Researcher: The target is a DUF1918 domain-containing protein: MFQAGDEVRITSCEDDPRATGRTGRIVDEVPPGPLTGGRWTVNGISLFIGPALCHTHELRKTGRRRPR

The starting design is an antibody Fv: VH: EVQLVQSGAEVKKPGESLKISCKGSGYYFPYYSIGWVRQMPGKGLEWMGDIFPAHSFTYYSEKFKVQVTISADKSISTAYLQWSSLKASDTAMYYCARIERKMNFAMDYWGQGTLVTVSS VL: DIVMTQTPLSLSVTPGQPASISCRSSQSLLLSGGHTPLHWYLQKPGQSPQLLIYEASKRAEGVPDRFSGSGSGTDFTLKISRVEAEDVGVYYCMQSLYMPKTFGQGTKVEIK

Predicted starting complex, target first:
């Protein structure tokens, strides 16, 4: 569904509630295992919010691309 | 079992460089951030910064941002804290800790600490 | 920076008696959804810190039930219902909501 570099809006964020309502870029899909499958690494949210590991349903594409 | 093992104590002079290490084992290292915490002699704990090893994303306390470099090599499950030019005021115990996102970013496992002594 | 203020800074406790430590943040740590990014650590003499309580009130694995945490917003409390010799050390609260992450000054607990 997502590709690395997609800009997304974080509509909710169980992993880090500070990220809710902000935008970021898709980095990768989190590998299956103890961290749970089906999450996406989202970074570039702010200088003080680290990467958020978001479920697919917590993200919405903005239609823009964001370089690294 | 989760373990963080730090490199040994260091005795240095002002102006010298230093890189200390923190090796994680017993868990999937790349997706758990490692935080660095300073404890000056007889003082409390200070957060220095974090690294997310999967992509080497780093986040610094503004106080330490220009004083240290935080890095990681995920292929050997190791995080690093590095100074290019030590000062006597850098004398402290340095801890690494694993950050658990499920505990709202609490530090759930800590290394044994690396004592750094910087004196003329 | 968010200042975390602990009181008292030092406690002497008779074994078997209760102890209570307060931590106050300079800004509210209240989040929607019930999240409380306030954690407690114990540093026993000569040891690394260890996690005791996360999210204000949840005990970490292996922590005895004589330790309890409470509070929300700006005011938080760690209680030890019956202090034992192994509980000696320095207790720190930490907030993980705002950057930089900040610790309280520490509360030294001793047995008298």
């Amino acid at each position: 569904m997502f590709q690395a570099g997609d800009e997304v809006r974080i509509t909710s964020c169980e992993d880090d509630p500070r990220a809710t309502g902000r935008t970021g870029r898709i980095v990768d899909e989190v590998p299956p295992g103890p961290l749970t499958g089906g999450r996406w690494t989202v970074n570039g949210i702010s200088l003080f919010i680290g990467p958020a590991l978001c479920h697919t349903h917590e993200l919405r594409k903005t239609g823009r691309r964001r370089p690294r | 079992e989760v373990q963080l093992v730090q490199s040994g104590a260091e005795v240095k002079k002002p102006g010298e460089s230093l890189k200390i290490s923190c090796k994680g084992s017993g868990y999937y290292f790349p997706y758990y951030s490692i935080g660095w915490v300073r404890q000056m002699p007889g003082k409390g704990l200070e957060w220095m910064g974090d690294i997310f090893p999967a992509h080497s994303f780093t986040y610094y306390s503004e106080k330490f941002k220009v004083q240290v470099t935080i890095s990681a090599d995920k292929s050997i499950s190791t995080a690093y804290l590095q100074w290019s030019s030590l000062k006597a005021s850098d004398t402290a115990m340095y801890y690494c800790a694993r950050i658990e996102r499920k505990m709202n970013f609490a530090m759930d496992y800590w290394g044994q600490g690396t004592l750094v002594t910087v004196s003329s | 920076d968010i200042v975390m203020t602990q009181t008292p800074l030092s406690l002497s406790v008779t074994p078997g008696q209760p102890a209570s430590i307060s931590c106050r943040s300079s800004q509210s740590l209240l989040l929607s959804g019930g999240h409380t990014p306030l954690h407690w650590y114990l540093q026993k003499p000569g040891q690394s810190p260890q996690l005791l309580i996360y999210e204000a009130s949840k005990r970490a694995e292996g922590v005895p039930d004589r330790f309890s945490g409470s509070g929300s917003g700006t005011d938080f409390t760690l209680k030890i219902s019956r202090v034992e010799a192994e509980d000696v050390g320095v207790y720190y609260c930490m907030q993980s909501l705002y950057m930089p992450k900040t610790f309280g000054q520490g509360t030294k607990v001793e047995i008298k």

How does it sit on the target?

Modeller: The structures and binding effects here are all computed, with no experimental measurement behind them. Numbering is sequential along each chain.

Heavy-chain Y31 and H55 hydrogen-bond to target D28, while heavy-chain F52, F57 and Y59 gather around target P51. In CDR-H3, R101 pairs with target D15 and F105 rests against target D16. The light chain meets target P17, R18 and F48.

Researcher: Taking that as the working design, what does heavy-chain Y31R do?

Modeller: This mutant is expected to be a weaker binder. Besides its hydrogen bond, the CDR-H1 tyrosine lies against target V30 and P31. The arginine cannot be placed reliably, but a flexible, charged chain probably covers that nonpolar patch less well than a ring.

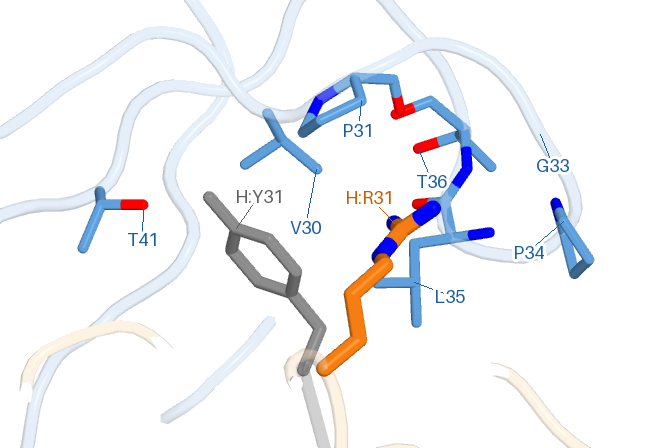
Heavy-chain Y31R overlaid on the earlier pose, with the old side chain gray, the new one orange, and target residues including V30 and P31 blue. Here and below, any dashes link polar atoms that lie close in one sampled model; some don't hold up in repeat predictions, and the text doesn't count them.

Researcher: And heavy-chain H55Y?

Modeller: The change is computed to be unfavorable. This CDR-H2 histidine touches target V27 and hydrogen-bonds to D28. The mutant's geometry is uncertain, though the longer tyrosine may be unable to preserve that bond.

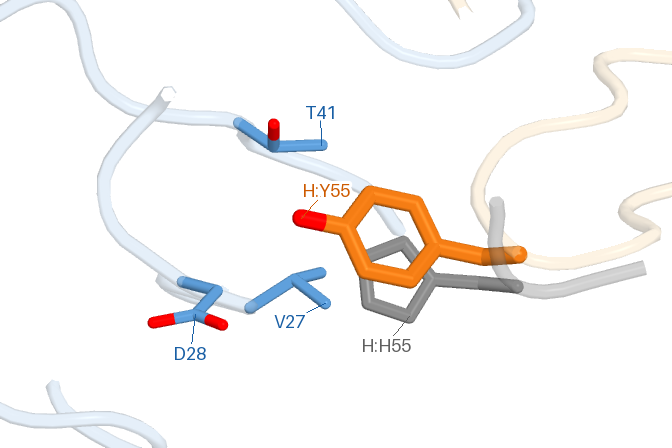
Heavy-chain H55Y beside target V27, D28 and T41.

Researcher: What about heavy-chain P30T?

Modeller: A weaker binder is expected. The proline has no steady target contact and the mutant has no dependable structure, so contacts don't explain this. Proline may help shape CDR-H1.

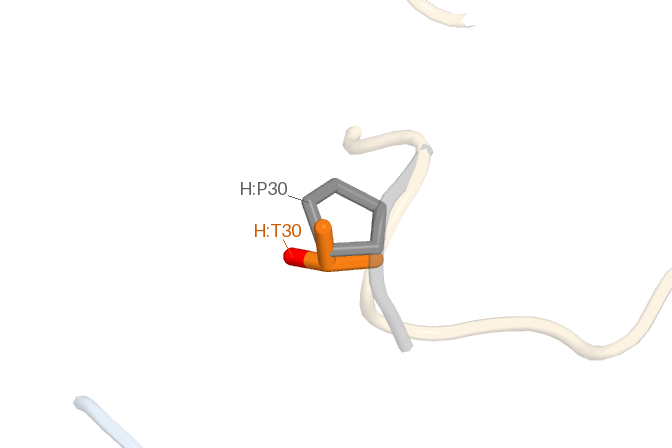
Heavy-chain P30T overlaid on the earlier pose, with no target residue near enough to draw.

Researcher: How does light-chain Y98Q fare?

Modeller: It is computed to be favorable and joins the working design. The CDR-L3 tyrosine makes no lasting contact, whereas glutamine lies against target F48. Light-chain M99 gains a backbone-to-backbone hydrogen bond with F48 too. At target R18, light-chain S96 adds a backbone hydrogen bond and L31 adds packing, while L97 loses its packing. The slimmer side chain may let the loop settle closer.

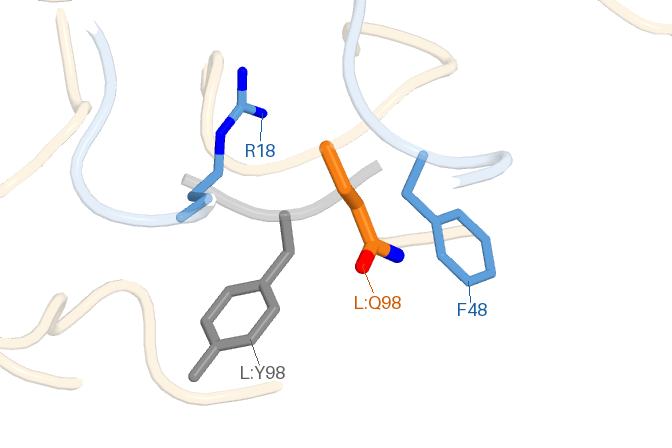
Light-chain Y98Q with target R18 and F48.

Researcher: What happens with heavy-chain R101K?

Modeller: That mutant is expected to be a much weaker binder. Arginine forms a salt bridge with target D15, hydrogen-bonds to the backbone of P51 and touches L53. No reliable arrangement emerges for lysine. It keeps the charge, but its single amino group probably cannot serve both polar partners as arginine's broad guanidinium does.

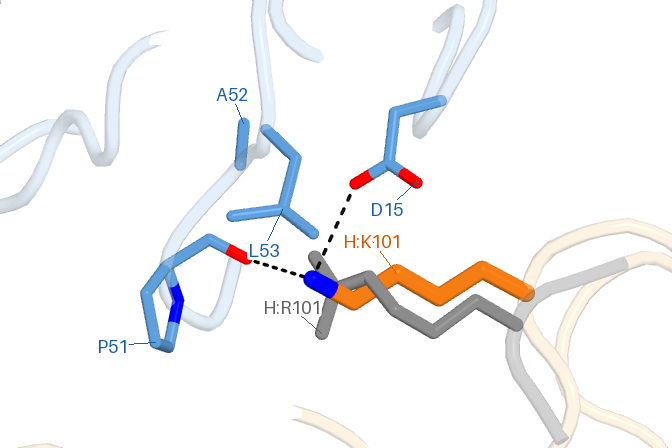
Heavy-chain R101K among target D15, P51 and L53.

Researcher: And heavy-chain R101I?

Modeller: It is computed to be strongly unfavorable. Where isoleucine would sit is unclear, but its short hydrocarbon side chain can supply neither the salt bridge nor the hydrogen bond, which suggests that nonpolar bulk is not enough here.

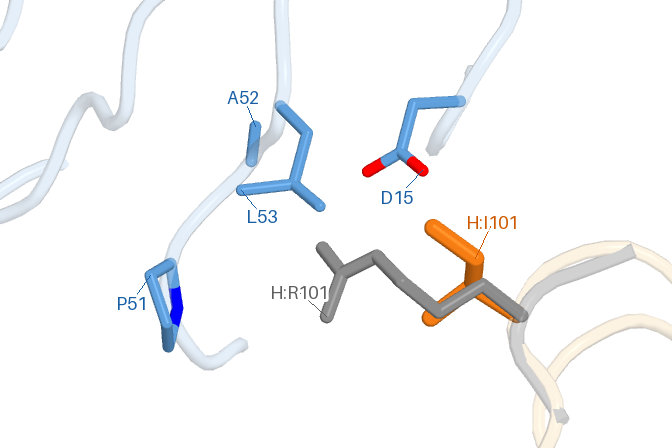
Heavy-chain R101I overlaid on the earlier pose, near target D15, P51 and L53.

Researcher: What does heavy-chain N104L give?

Modeller: The mutant is expected to be a stronger binder, and it becomes the working design. Asparagine at this CDR-H3 position has no consistent partner on the target. Leucine reaches target P17, whose nonpolar ring plausibly suits it, and neighbouring heavy-chain F105 gains contact with target R18.

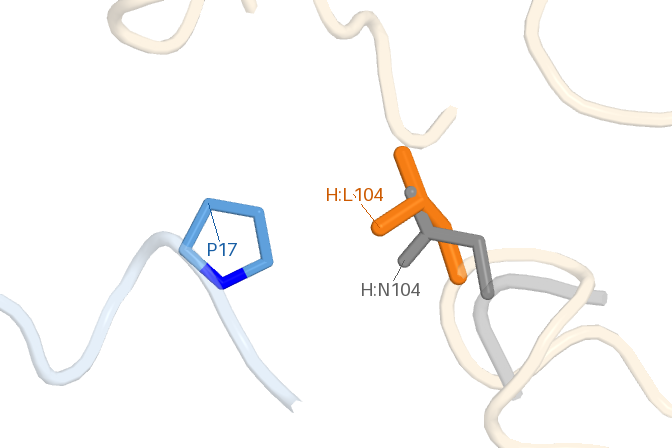
Heavy-chain N104L next to target P17.

Researcher: How about light-chain M99R?

Modeller: The change is computed to be about neutral, so methionine stays. Both residues lie against target F48 and share a backbone-to-backbone hydrogen bond with it. Arginine adds a hydrogen bond to the backbone of target G50, perhaps offset by the cost of drawing a charge away from water.

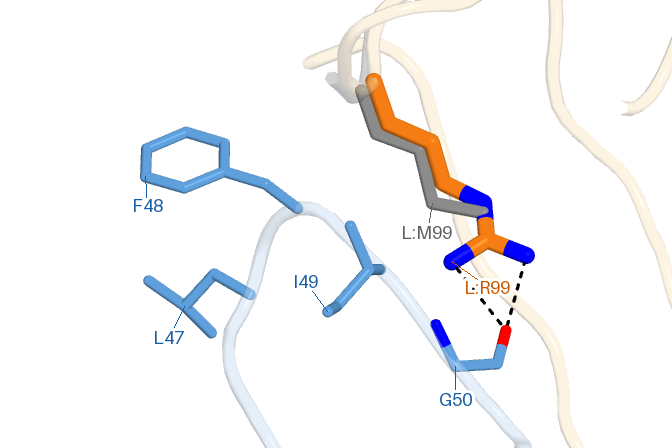
Light-chain M99R alongside target L47, F48, I49 and G50.

Researcher: What is the effect of heavy-chain L104I?

Modeller: Compared with the working design, it is expected to be a weaker binder. Isoleucine only grazes target P17, probably because branching nearer the backbone shifts its bulk away from the ring. Added packing of heavy-chain R101 on target D15 and light-chain L31 on target P17 does not appear to compensate.

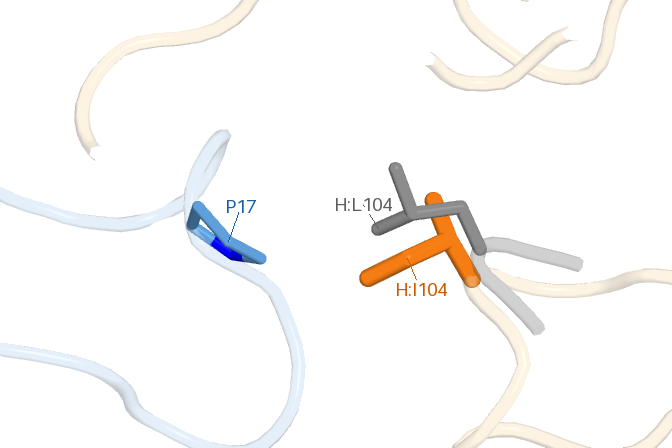
Heavy-chain L104I next to target P17.

Researcher: And heavy-chain F57E?

Modeller: This is computed to be highly unfavorable. The CDR-H2 phenylalanine spans target V27, N43 and P51. The glutamate's position is unresolved, but it likely gives up that broad cover while bringing charge to an uncharged patch.

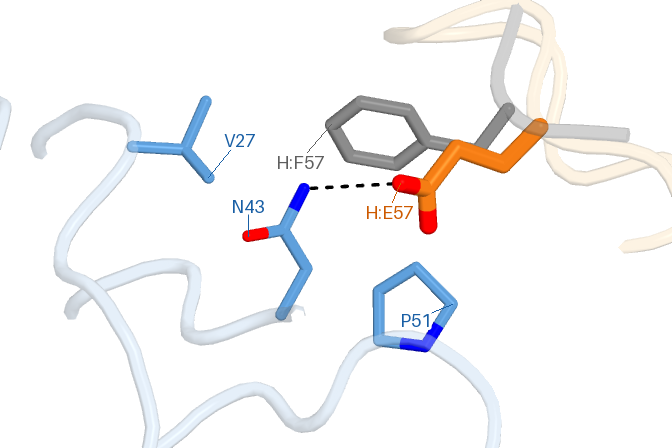
Heavy-chain F57E with target V27, N43 and P51.

Researcher: Where does heavy-chain F105Y come out?

Modeller: A far weaker binder is expected. Phenylalanine fits against target D16 and R18, and tyrosine adds only a hydroxyl. With no trustworthy structure for the mutant, I can only infer that the hydroxyl lacks room or a suitable partner.

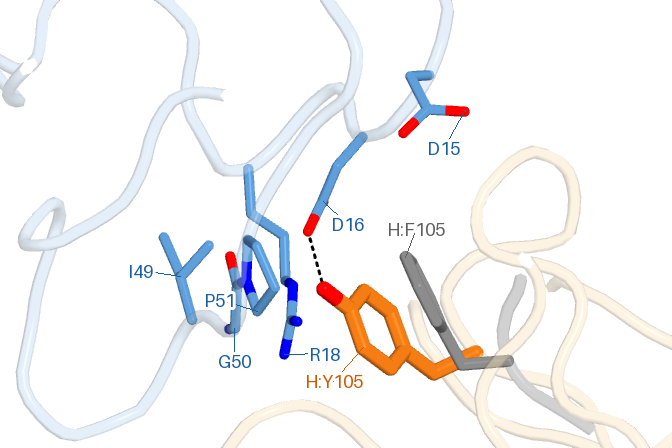
Heavy-chain F105Y amid target residues including D16, R18 and I49.

Researcher: What about heavy-chain F52Q?

Modeller: It is computed to be very unfavorable. The CDR-H2 phenylalanine rests on target P51, and aromatic faces generally pair well with proline rings. Glutamine, which cannot be positioned with confidence, would offer no such face.

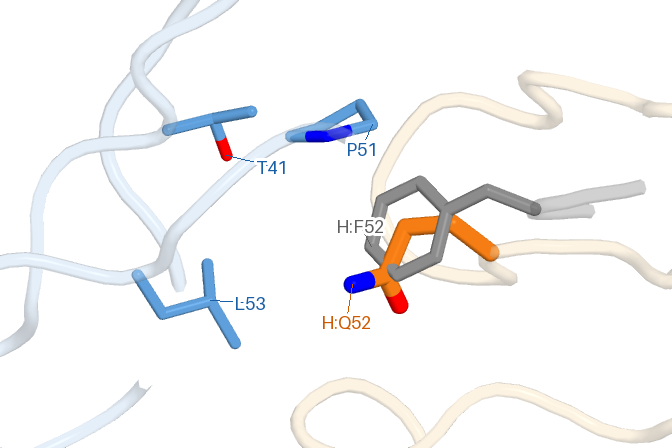
Heavy-chain F52Q near target T41, P51 and L53.

Researcher: How does heavy-chain Y59V compare?

Modeller: It is expected to be a much weaker binder. Tyrosine reaches from CDR-H2 to hydrogen-bond with target N43 and cover G50 and P51. Valine's contacts are uncertain, but it has no hydroxyl and is probably too short for that surface.

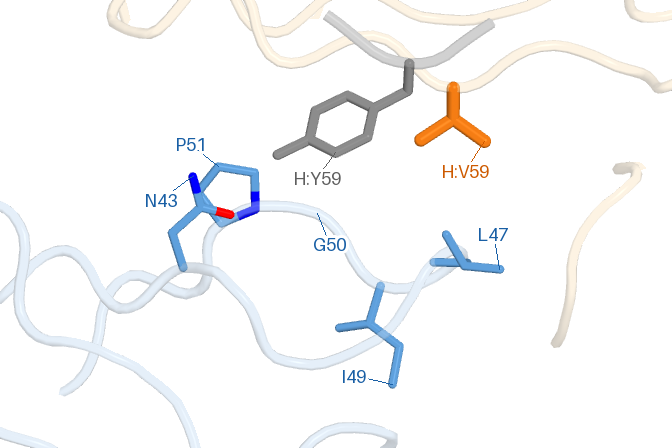
Heavy-chain Y59V with target residues including N43, G50 and P51.

Researcher: What does heavy-chain R101K do now that heavy-chain L104 is present?

Modeller: Again it is computed to be strongly unfavorable. Arginine still links target D15, P51 and L53, and lysine again yields no dependable arrangement. The added leucine does not seem to ease the need for arginine.

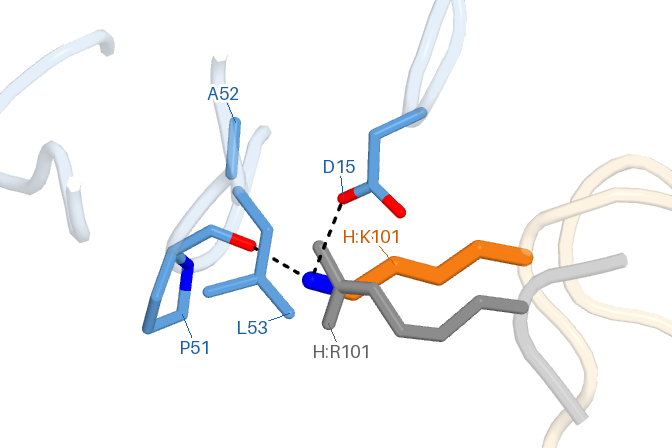
Heavy-chain R101K beside target D15, P51, A52 and L53.

Researcher: And light-chain P37F?

Modeller: This mutant is expected to be a much stronger binder, and the change is kept. The CDR-L1 proline has no steady hold on the target, whereas phenylalanine reaches target R18. An aromatic ring can suit both arginine's aliphatic stem and its flat, charged tip, which may explain the gain. Light-chain L31 also regains packing against target P17, and light-chain L97 against target R18.

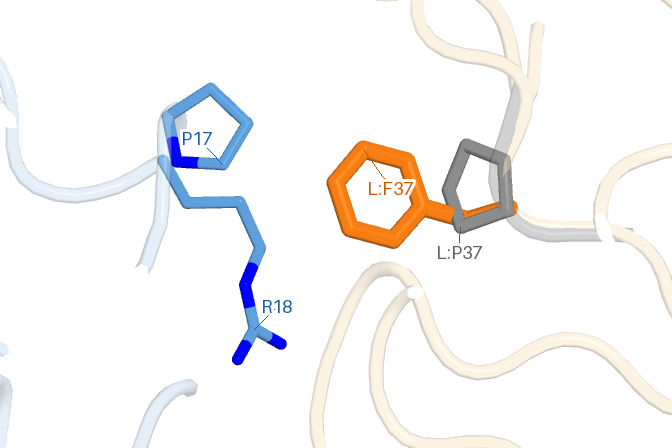
Light-chain P37F with target P17 and R18.

Researcher: Which design ranks best overall?

Modeller: The one combining light-chain Y98Q, heavy-chain N104L and light-chain P37F, which is expected to be a far stronger binder than the start: VH: EVQLVQSGAEVKKPGESLKISCKGSGYYFPYYSIGWVRQMPGKGLEWMGDIFPAHSFTYYSEKFKVQVTISADKSISTAYLQWSSLKASDTAMYYCARIERKMLFAMDYWGQGTLVTVSS VL: DIVMTQTPLSLSVTPGQPASISCRSSQSLLLSGGHTFLHWYLQKPGQSPQLLIYEASKRAEGVPDRFSGSGSGTDFTLKISRVEAEDVGVYYCMQSLQMPKTFGQGTKVEIK

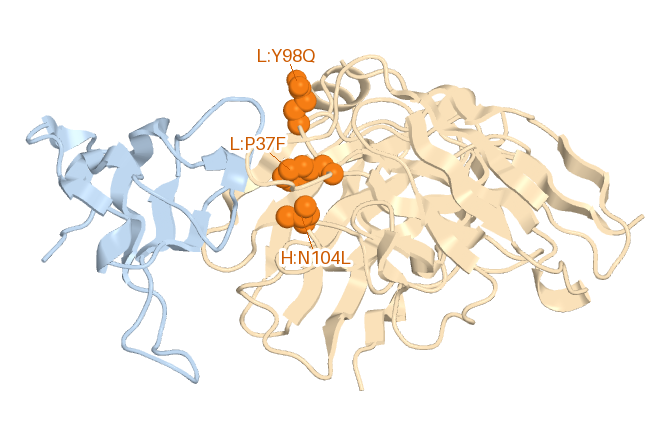
The whole final complex, with the target pale blue, the binder pale orange, and side chains that differ from the start as orange spheres.

Researcher: So what does this target want from a binder?

Modeller: The predictions favor aromatic rings around target P51, from heavy-chain F52, F57 and Y59, and arginine at heavy-chain 101 to join target D15 and the P51 backbone. They also favor keeping heavy-chain P30, Y31 and H55, the latter two facing the target stretch from V27 to P31.

Around target P17 and R18, they prefer well-fitted nonpolar side chains: leucine at heavy-chain 104, and phenylalanine at heavy-chain 105 and light-chain 37. Beside target F48, glutamine does better than tyrosine at light-chain 98, while light-chain 99 accepts methionine or arginine.

They argue against trading the rings around target P51 for small, polar or charged residues, and against assuming that similar side chains are interchangeable, since heavy-chain R101K, L104I and F105Y are all computed to be unfavorable.